The target is the hemerythrin-like domain-containing protein from Rhizobium giardinii.

Target sequence: MHERKLTLCSTLEDIADSLPERVERLTCLTVASALLPLLHHAHHLEETIIFPAYDALPDATKAAGTTQRLRIEHVEDECFADELTEILFKIGREGEVANAEMFGFMLRGFFEGTRRHIAFESEHIAPIVRAAFAKAPHEI

Starting nanobody, numbered sequentially rather than by an antibody scheme: QVQLQESGGGLVQAGGSLRLSCAASGSISSRNFAGWYRQAPGKQREFVAISARTRTRYAGSVKGRFTISRDNAKNTVYLQMNSLEPEDTAVYYCNVRKDKVDYWGQGTQVTVSA

A model of the two together, with the target as the first chain:
Amino acid sequence: MHERKLTLCSTLEDIADSLPERVERLTCLTVASALLPLLHHAHHLEETIIFPAYDALPDATKAAGTTQRLRIEHVEDECFADELTEILFKIGREGEVANAEMFGFMLRGFFEGTRRHIAFESEHIAPIVRAAFAKAPHEI
Amino acid sequence: QVQLQESGGGLVQAGGSLRLSCAASGSISSRNFAGWYRQAPGKQREFVAISARTRTRYAGSVKGRFTISRDNAKNTVYLQMNSLEPEDTAVYYCNVRKDKVDYWGQGTQVTVSA
């Protein structure tokens, strides 16, 4: 899931770099269609499998409140993505980029935030959860 | 630093309405995420509604019944809850994210009787 989100971030960065005059309408439509479904799927997987596994670990091996903060970030990112999706659909259907400077700022805020979120999970959540899963298959 | 205080909770019959208020001690702007979460006994805190910039989003279970709004001049966030059901019974928490920090209120109890 992280790889697919990072690929999406790269596409959003390309769109930001193309504003206003070189924007590809088909790319905007494709991203607008994929963004929220990908986030919903990734966040659902994390919230139903990964975060519960992290939360089940002894308090000495984890930071309190970490998964609650990540769940809040998921809500915020989906809200942000909803706004980006509307703008991307409008660009793709109409070809007009209203307020390109603001939209570029929004795109960069989103994909930079998403990259930081993924990096945190990869450094601080995944290693501990992987160790727990590896131990569980051997204890039948 | 932001301090949040919820109010407007209480006991209401199914089908009724309540309006929750969340007063913030510090400035909140339209750029800050502000939202409502709830927690029933024995359950994890769950998302209810969020407001940021030009967008609002709702949990599927409350969409069409609940409305989040803001009065930034009063540093206040509201949750209008209509068509309340017993399943809406929970402690409701206000949340504001400012400068990458999440602030929480102490919660207000909402109890919906059959």

All structures were modelled, and every verdict on binding is a prediction drawn from them rather than a measurement.

## Trial 1: K100Y

The binder's K100, in CDR3, sat near the like-charged target residue R116. K100Y likely left complex formation unaffected, so the starting design remained the baseline. The tyrosine only grazed R116, while binder R53 traded its salt bridge to target E83 for a backbone hydrogen bond. Removing the apparent repulsion seemed to bring no net benefit.

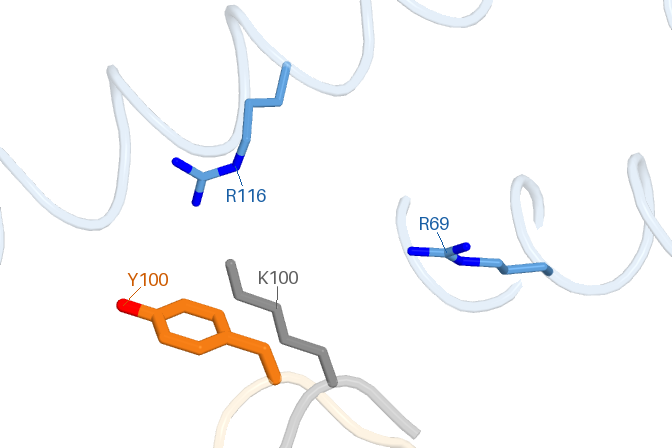
K100Y near target R69 and R116, with the old side chain in gray, the new one in orange and target residues in blue. Each close-up shows one of several predicted models, with close polar atoms joined by dashes; the text follows the consensus of the predictions, so the two can differ.

## Trial 2: R53K

In the binder's CDR2, R53 lay against target E83 and formed a salt bridge with it. Our calculations indicated that R53K disfavored complex formation, and it was dropped. Lysine kept the salt bridge but lost the close packing, suggesting that charge alone was not what this position contributed.

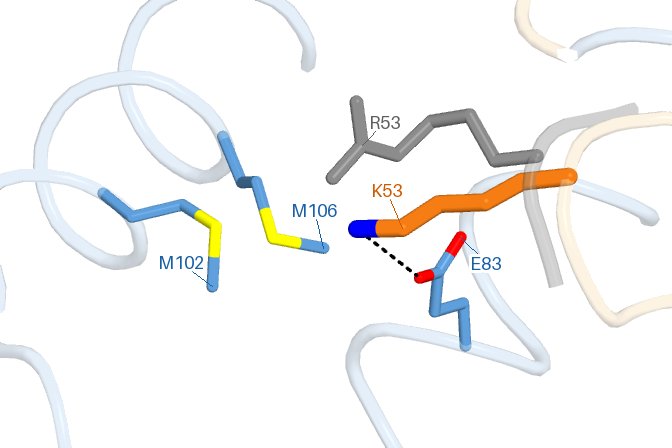
R53K with target E83, M102 and M106.

## Trial 3: D102N

The binder's D102, in CDR3, made a salt bridge to target R69 but also sat near the target's acidic E76. Versus the baseline, the D102N variant was probably the stronger binder, and it became the new baseline. The neutral amide gave up the salt bridge and only brushed target I72 and E76. Relief of repulsion from E76 may have outweighed the lost pairing, at least in this sequence context.

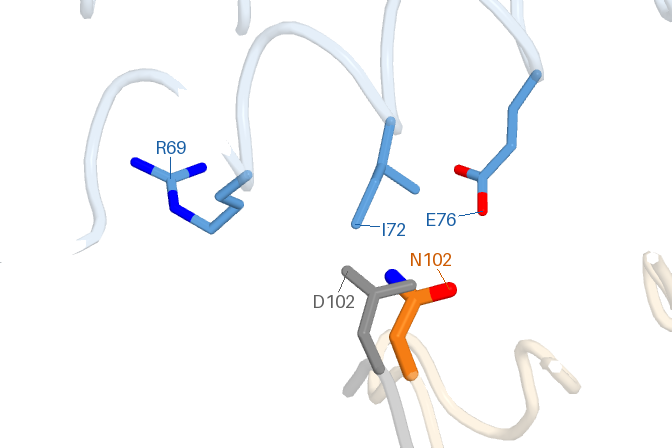
D102N with target R69, I72 and E76.

## Trial 4: R97K

R97, also in CDR3, rested against target E76 and paired with its charge. R97K likely had no real effect on complex formation, so arginine stayed. Lysine reproduced both the packing and the salt bridge, which would explain the tie.

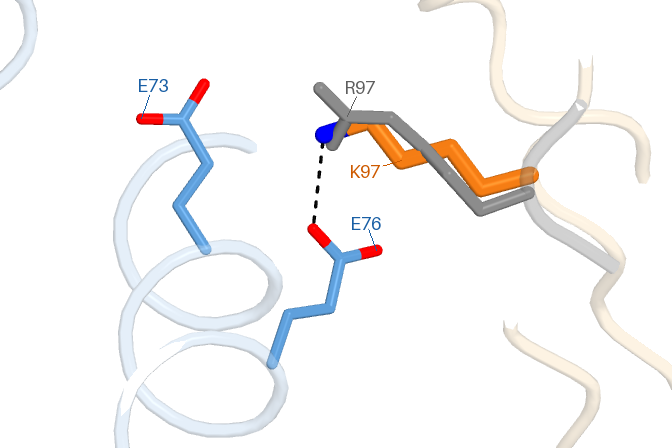
R97K beside target E73 and E76.

## Trial 5: F33A

The ring of F33, in CDR1, had contacted target E76 and C79. Our calculations indicated that F33A disfavored complex formation, and the baseline was kept. The nanobody settled into a different pose, with alanine touching only C79. The large ring probably helped seat the binder against the target helix in a way a methyl group could not.

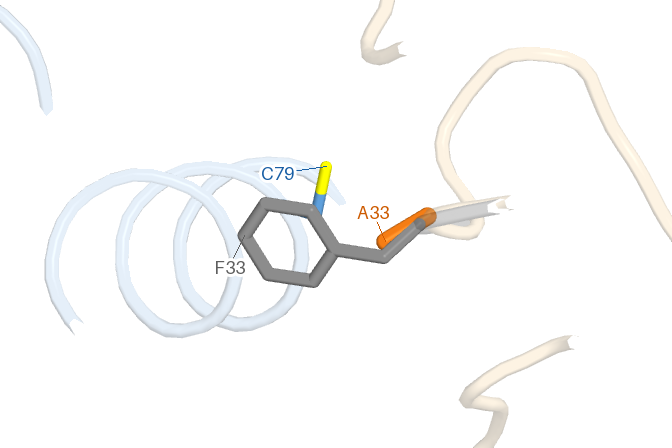
F33A near target C79, with the old binder laid onto the new pose.

## Trial 6: R57H

R57, in CDR2, hydrogen-bonded to target H40, lay along target E78 and C79, and formed a salt bridge with E78. Versus the baseline, the R57H variant was probably the weaker binder, and it was discarded. The pose changed, with histidine hydrogen-bonding to target Q68 and leaning on target R71. Being shorter and mostly uncharged, it presumably could not maintain the link to E78.

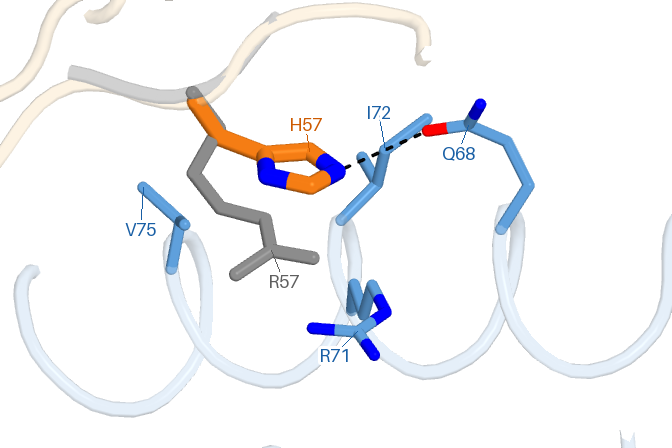
R57H with target Q68, R71, I72 and V75, the old binder superimposed on the new pose.

## Trial 7: R57I

This substitution put a branched hydrocarbon in place of the same binder arginine, the partner of target H40, E78 and C79. R57I likely left complex formation about as favorable as before and was not adopted. Isoleucine met target I72 and V75 in a different pose. Those hydrophobic contacts may have offset the lost polar ones, so the tie did not show that the two side chains did the same job.

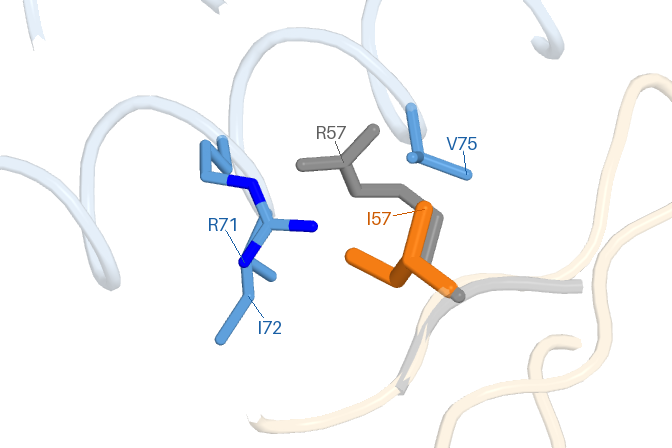
R57I with target R71, I72 and V75, the old binder laid onto the new pose.

## Trial 8: R57M

Methionine is long and flexible like the binder's R57, but lacks the charge that paired with target E78. Our calculations indicated that R57M was neutral toward complex formation, and the baseline stood. The nanobody again docked differently, with methionine against target R71. The alternative arrangement apparently compensated for the missing salt bridge without improving on it.

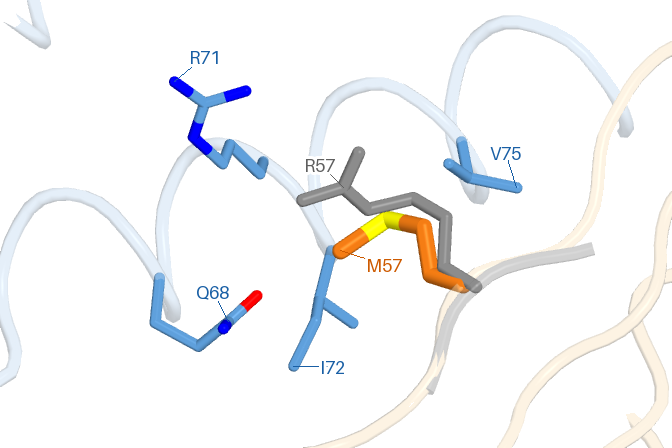
R57M with target Q68, R71, I72 and V75, the old binder overlaid on the new pose.

## Trial 9: R55Q

R55, in CDR2, touched target D82 and E83 and made salt bridges to D82 and E86. R55Q likely disfavored complex formation by a large margin and was rejected. The variant could not be placed reliably on the target, so there were no new contacts to interpret. Losing a positive charge opposite such an acidic patch was a plausible cause.

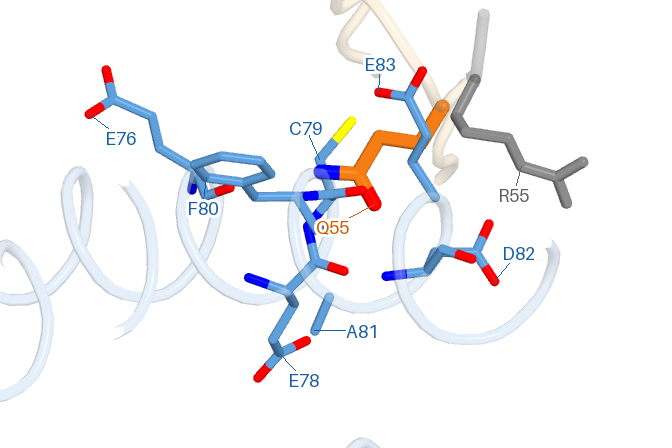
The R55Q variant laid onto the earlier design's pose, with target residues including E78, C79, D82 and E83.

## Trial 10: R55K

Lysine was next to replace binder R55, which faced target D82, E83 and E86. Versus the baseline, the R55K variant was probably the stronger binder, and the substitution was carried forward with D102N.

Lysine fitted against all of these acidic residues, keeping a salt bridge only to E86, while binder R57 picked up one to D82. Binder R53 and T54 gained backbone hydrogen bonds to E83, as R53 lost its salt bridge there. Taken with the glutamine result, this suggested that the position needed a positive charge and that a slimmer cation let the loop settle better.

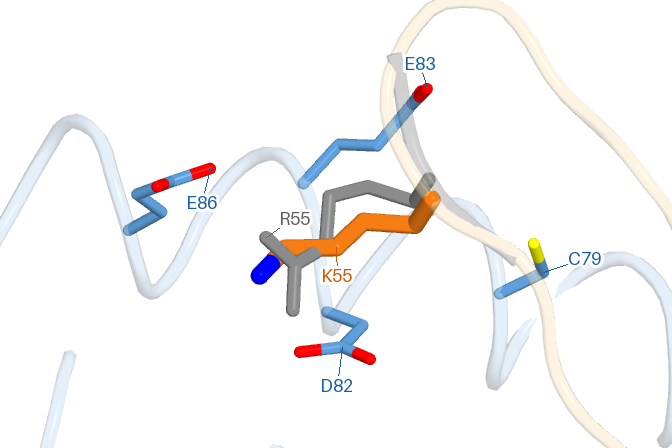
R55K with target C79, D82, E83 and E86.

## Trial 11: R53L

By now the binder's R53 held target E83 only through a backbone hydrogen bond. R53L likely made little difference to complex formation and was not kept. Leucine preserved that bond and nestled against target F80, F105 and M106, but binder I50 lost its packing with target E76, as did binder R57 with target E78. Gains and losses may have cancelled. Since lysine had fared worse in an earlier baseline, packing seemed to matter more here than charge.

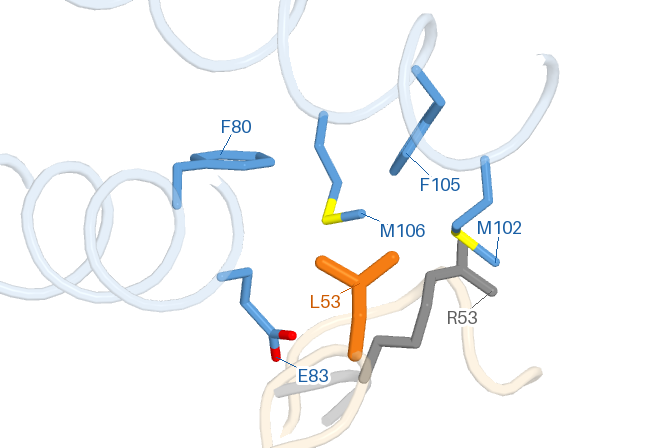
R53L with target F80, E83, M102, F105 and M106.

## Trial 12: R57V

In this baseline, binder R57 ran along target E78 and C79 and made salt bridges to E78 and D82. Our calculations indicated that R57V strongly disfavored complex formation, so arginine was retained. No dependable binding pose emerged. Valine offered neither the reach nor the charge for those acids, and it apparently found no compensating arrangement of the kind isoleucine had found in the previous baseline.

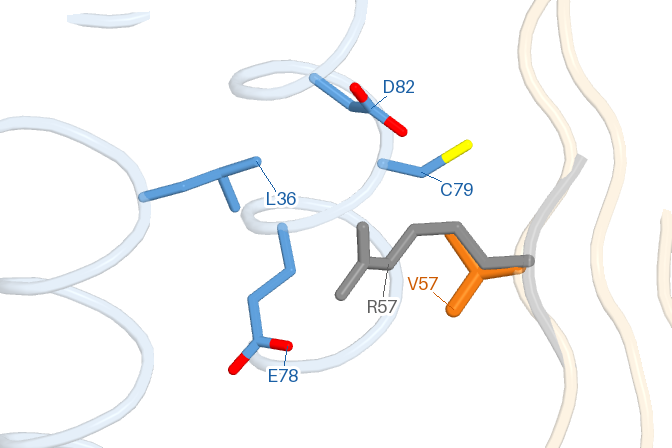
The R57V variant placed on the earlier design's pose, with target L36, E78, C79 and D82.

## Trial 13: A52F

The small A52, in CDR2, made only glancing contact with target C79 and E83. Versus the baseline, the A52F variant was probably the stronger binder, and the substitution joined R55K/D102N.

The new ring lay against target C79 and F80. Binder R53 and T54 drew closer to E83, and R53 also reached target M106, though it lost its backbone hydrogen bond to E83. Binder F33 gave up its packing with C79, and binder R97 its packing with target E76. The likeliest explanation was that phenylalanine covered a hydrophobic patch that alanine was too small to use.

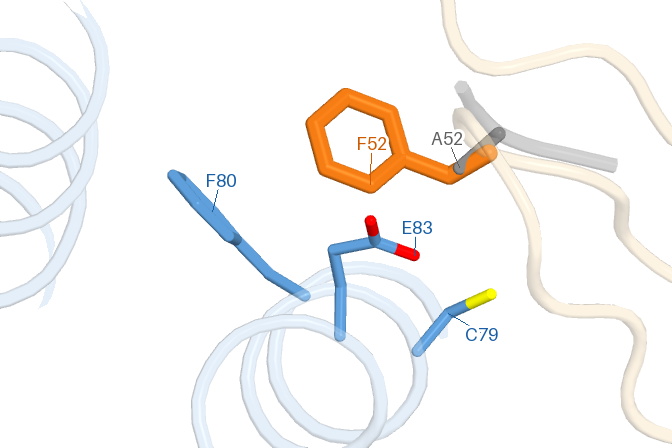
A52F with target C79, F80 and E83.

## Trial 14: N102D

This reversion restored aspartate at binder position 102, where asparagine had been skimming target I72 and E76. N102D likely left complex formation unaffected, so asparagine stayed. The salt bridge to target R69 returned, along with like-charge proximity between D102 and E76 and between binder R97 and R69. Attraction and repulsion may have been finely balanced, but the contacts did not explain why asparagine's earlier advantage had faded.

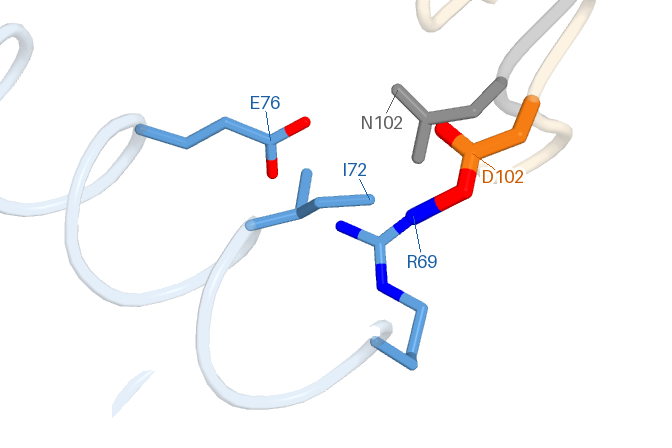
N102D with target R69, I72 and E76.

## Trial 15: R57K

Binder R57 was now hydrogen-bonded to target H40, in contact with E78 and C79, and salt-bridged to E78 and D82. Our calculations indicated that R57K was neutral toward complex formation, leaving the baseline unchanged. Lysine kept only the packing and salt bridge with E78, and binder F52 lost its contact with C79. A long cation reaching E78 thus appeared sufficient to hold this pose.

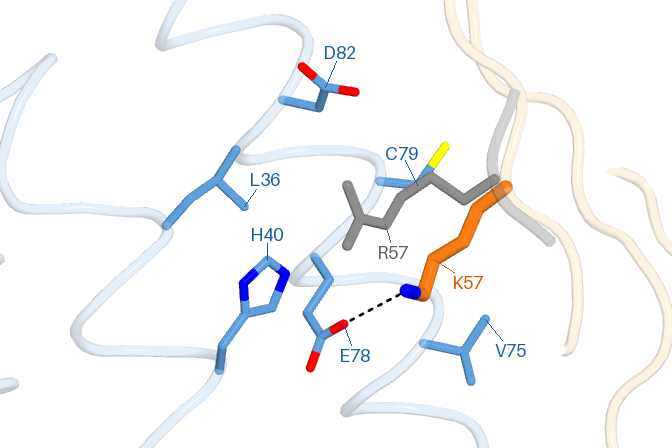
R57K with target residues including H40, E78, C79 and D82.

## Trial 16: R57Y

Here an aromatic ring replaced the binder arginine that engaged target H40, E78, C79 and D82. Versus the baseline, the R57Y variant was probably a far weaker binder, and it was dropped. The pose shifted and tyrosine found no stable partner. Binder T54 also lost its hydrogen bonds to target E83, and binder I50 its contact with target E76. The rigid, uncharged ring seemingly unsettled the rest of CDR2 while offering nothing in return.

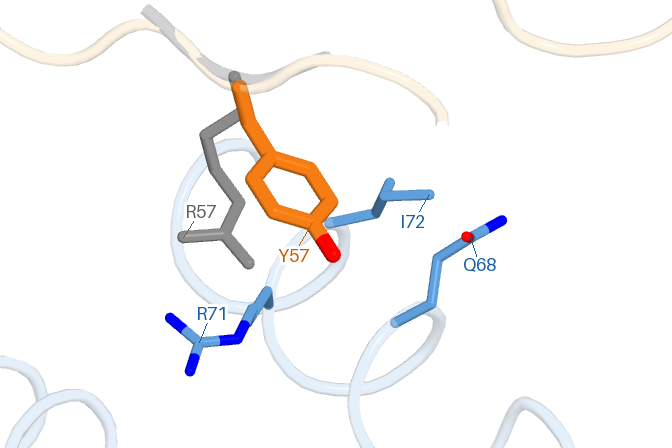
R57Y with target Q68, R71 and I72, the old binder laid onto the new pose.

## Trial 17: R97Q

The binder's R97 still formed a salt bridge with target E76. R97Q likely left complex formation much as it was and was not carried forward. Glutamine rested against E76 without the ionic pairing, suggesting that either a charged or a neutral polar side chain could serve here.

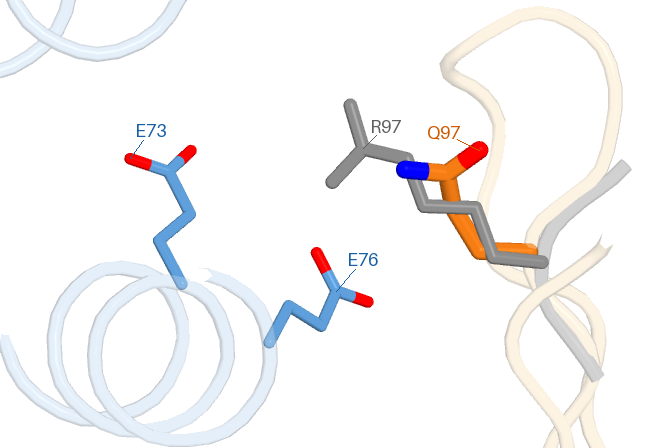
R97Q beside target E73 and E76.

## The resulting design

The best design was A52F/R55K/D102N. It was predicted to bind far better than the starting nanobody, and its interface was modelled with confidence.

Final sequence: QVQLQESGGGLVQAGGSLRLSCAASGSISSRNFAGWYRQAPGKQREFVAISFRTKTRYAGSVKGRFTISRDNAKNTVYLQMNSLEPEDTAVYYCNVRKDKVNYWGQGTQVTVSA

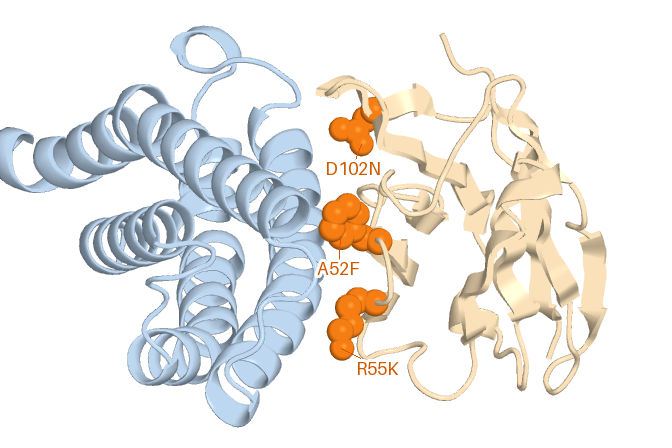
The whole final complex, with the target in pale blue, the binder in pale orange and the A52F/R55K/D102N side chains as orange spheres.

The predictions favor a binder whose CDR2 meets the target's acidic helical face, especially E78, D82 and E86, with long, positively charged side chains. At binder position 55 they prefer lysine to arginine, and at 57 either one serves. They also favor phenylalanine at binder positions 33 and 52, covering target E76, C79 and F80.

Binder T54 hydrogen-bonded to target E83 in the final model, while binder Y37, F47, I50 and W104 covered target I72 and V75. None of these was substituted, so their importance is inferred from structure alone. Binder positions 97 and 100 look tolerant, position 53 accepts arginine or leucine, and asparagine at 102 has only a context-dependent edge.

The predictions argue against removing the charge at binder position 55, trimming F33 to alanine, placing lysine at 53, or using histidine and especially valine or tyrosine at 57. Isoleucine and methionine at 57 broke even only in other poses, so a cation there is the favored way to keep this one.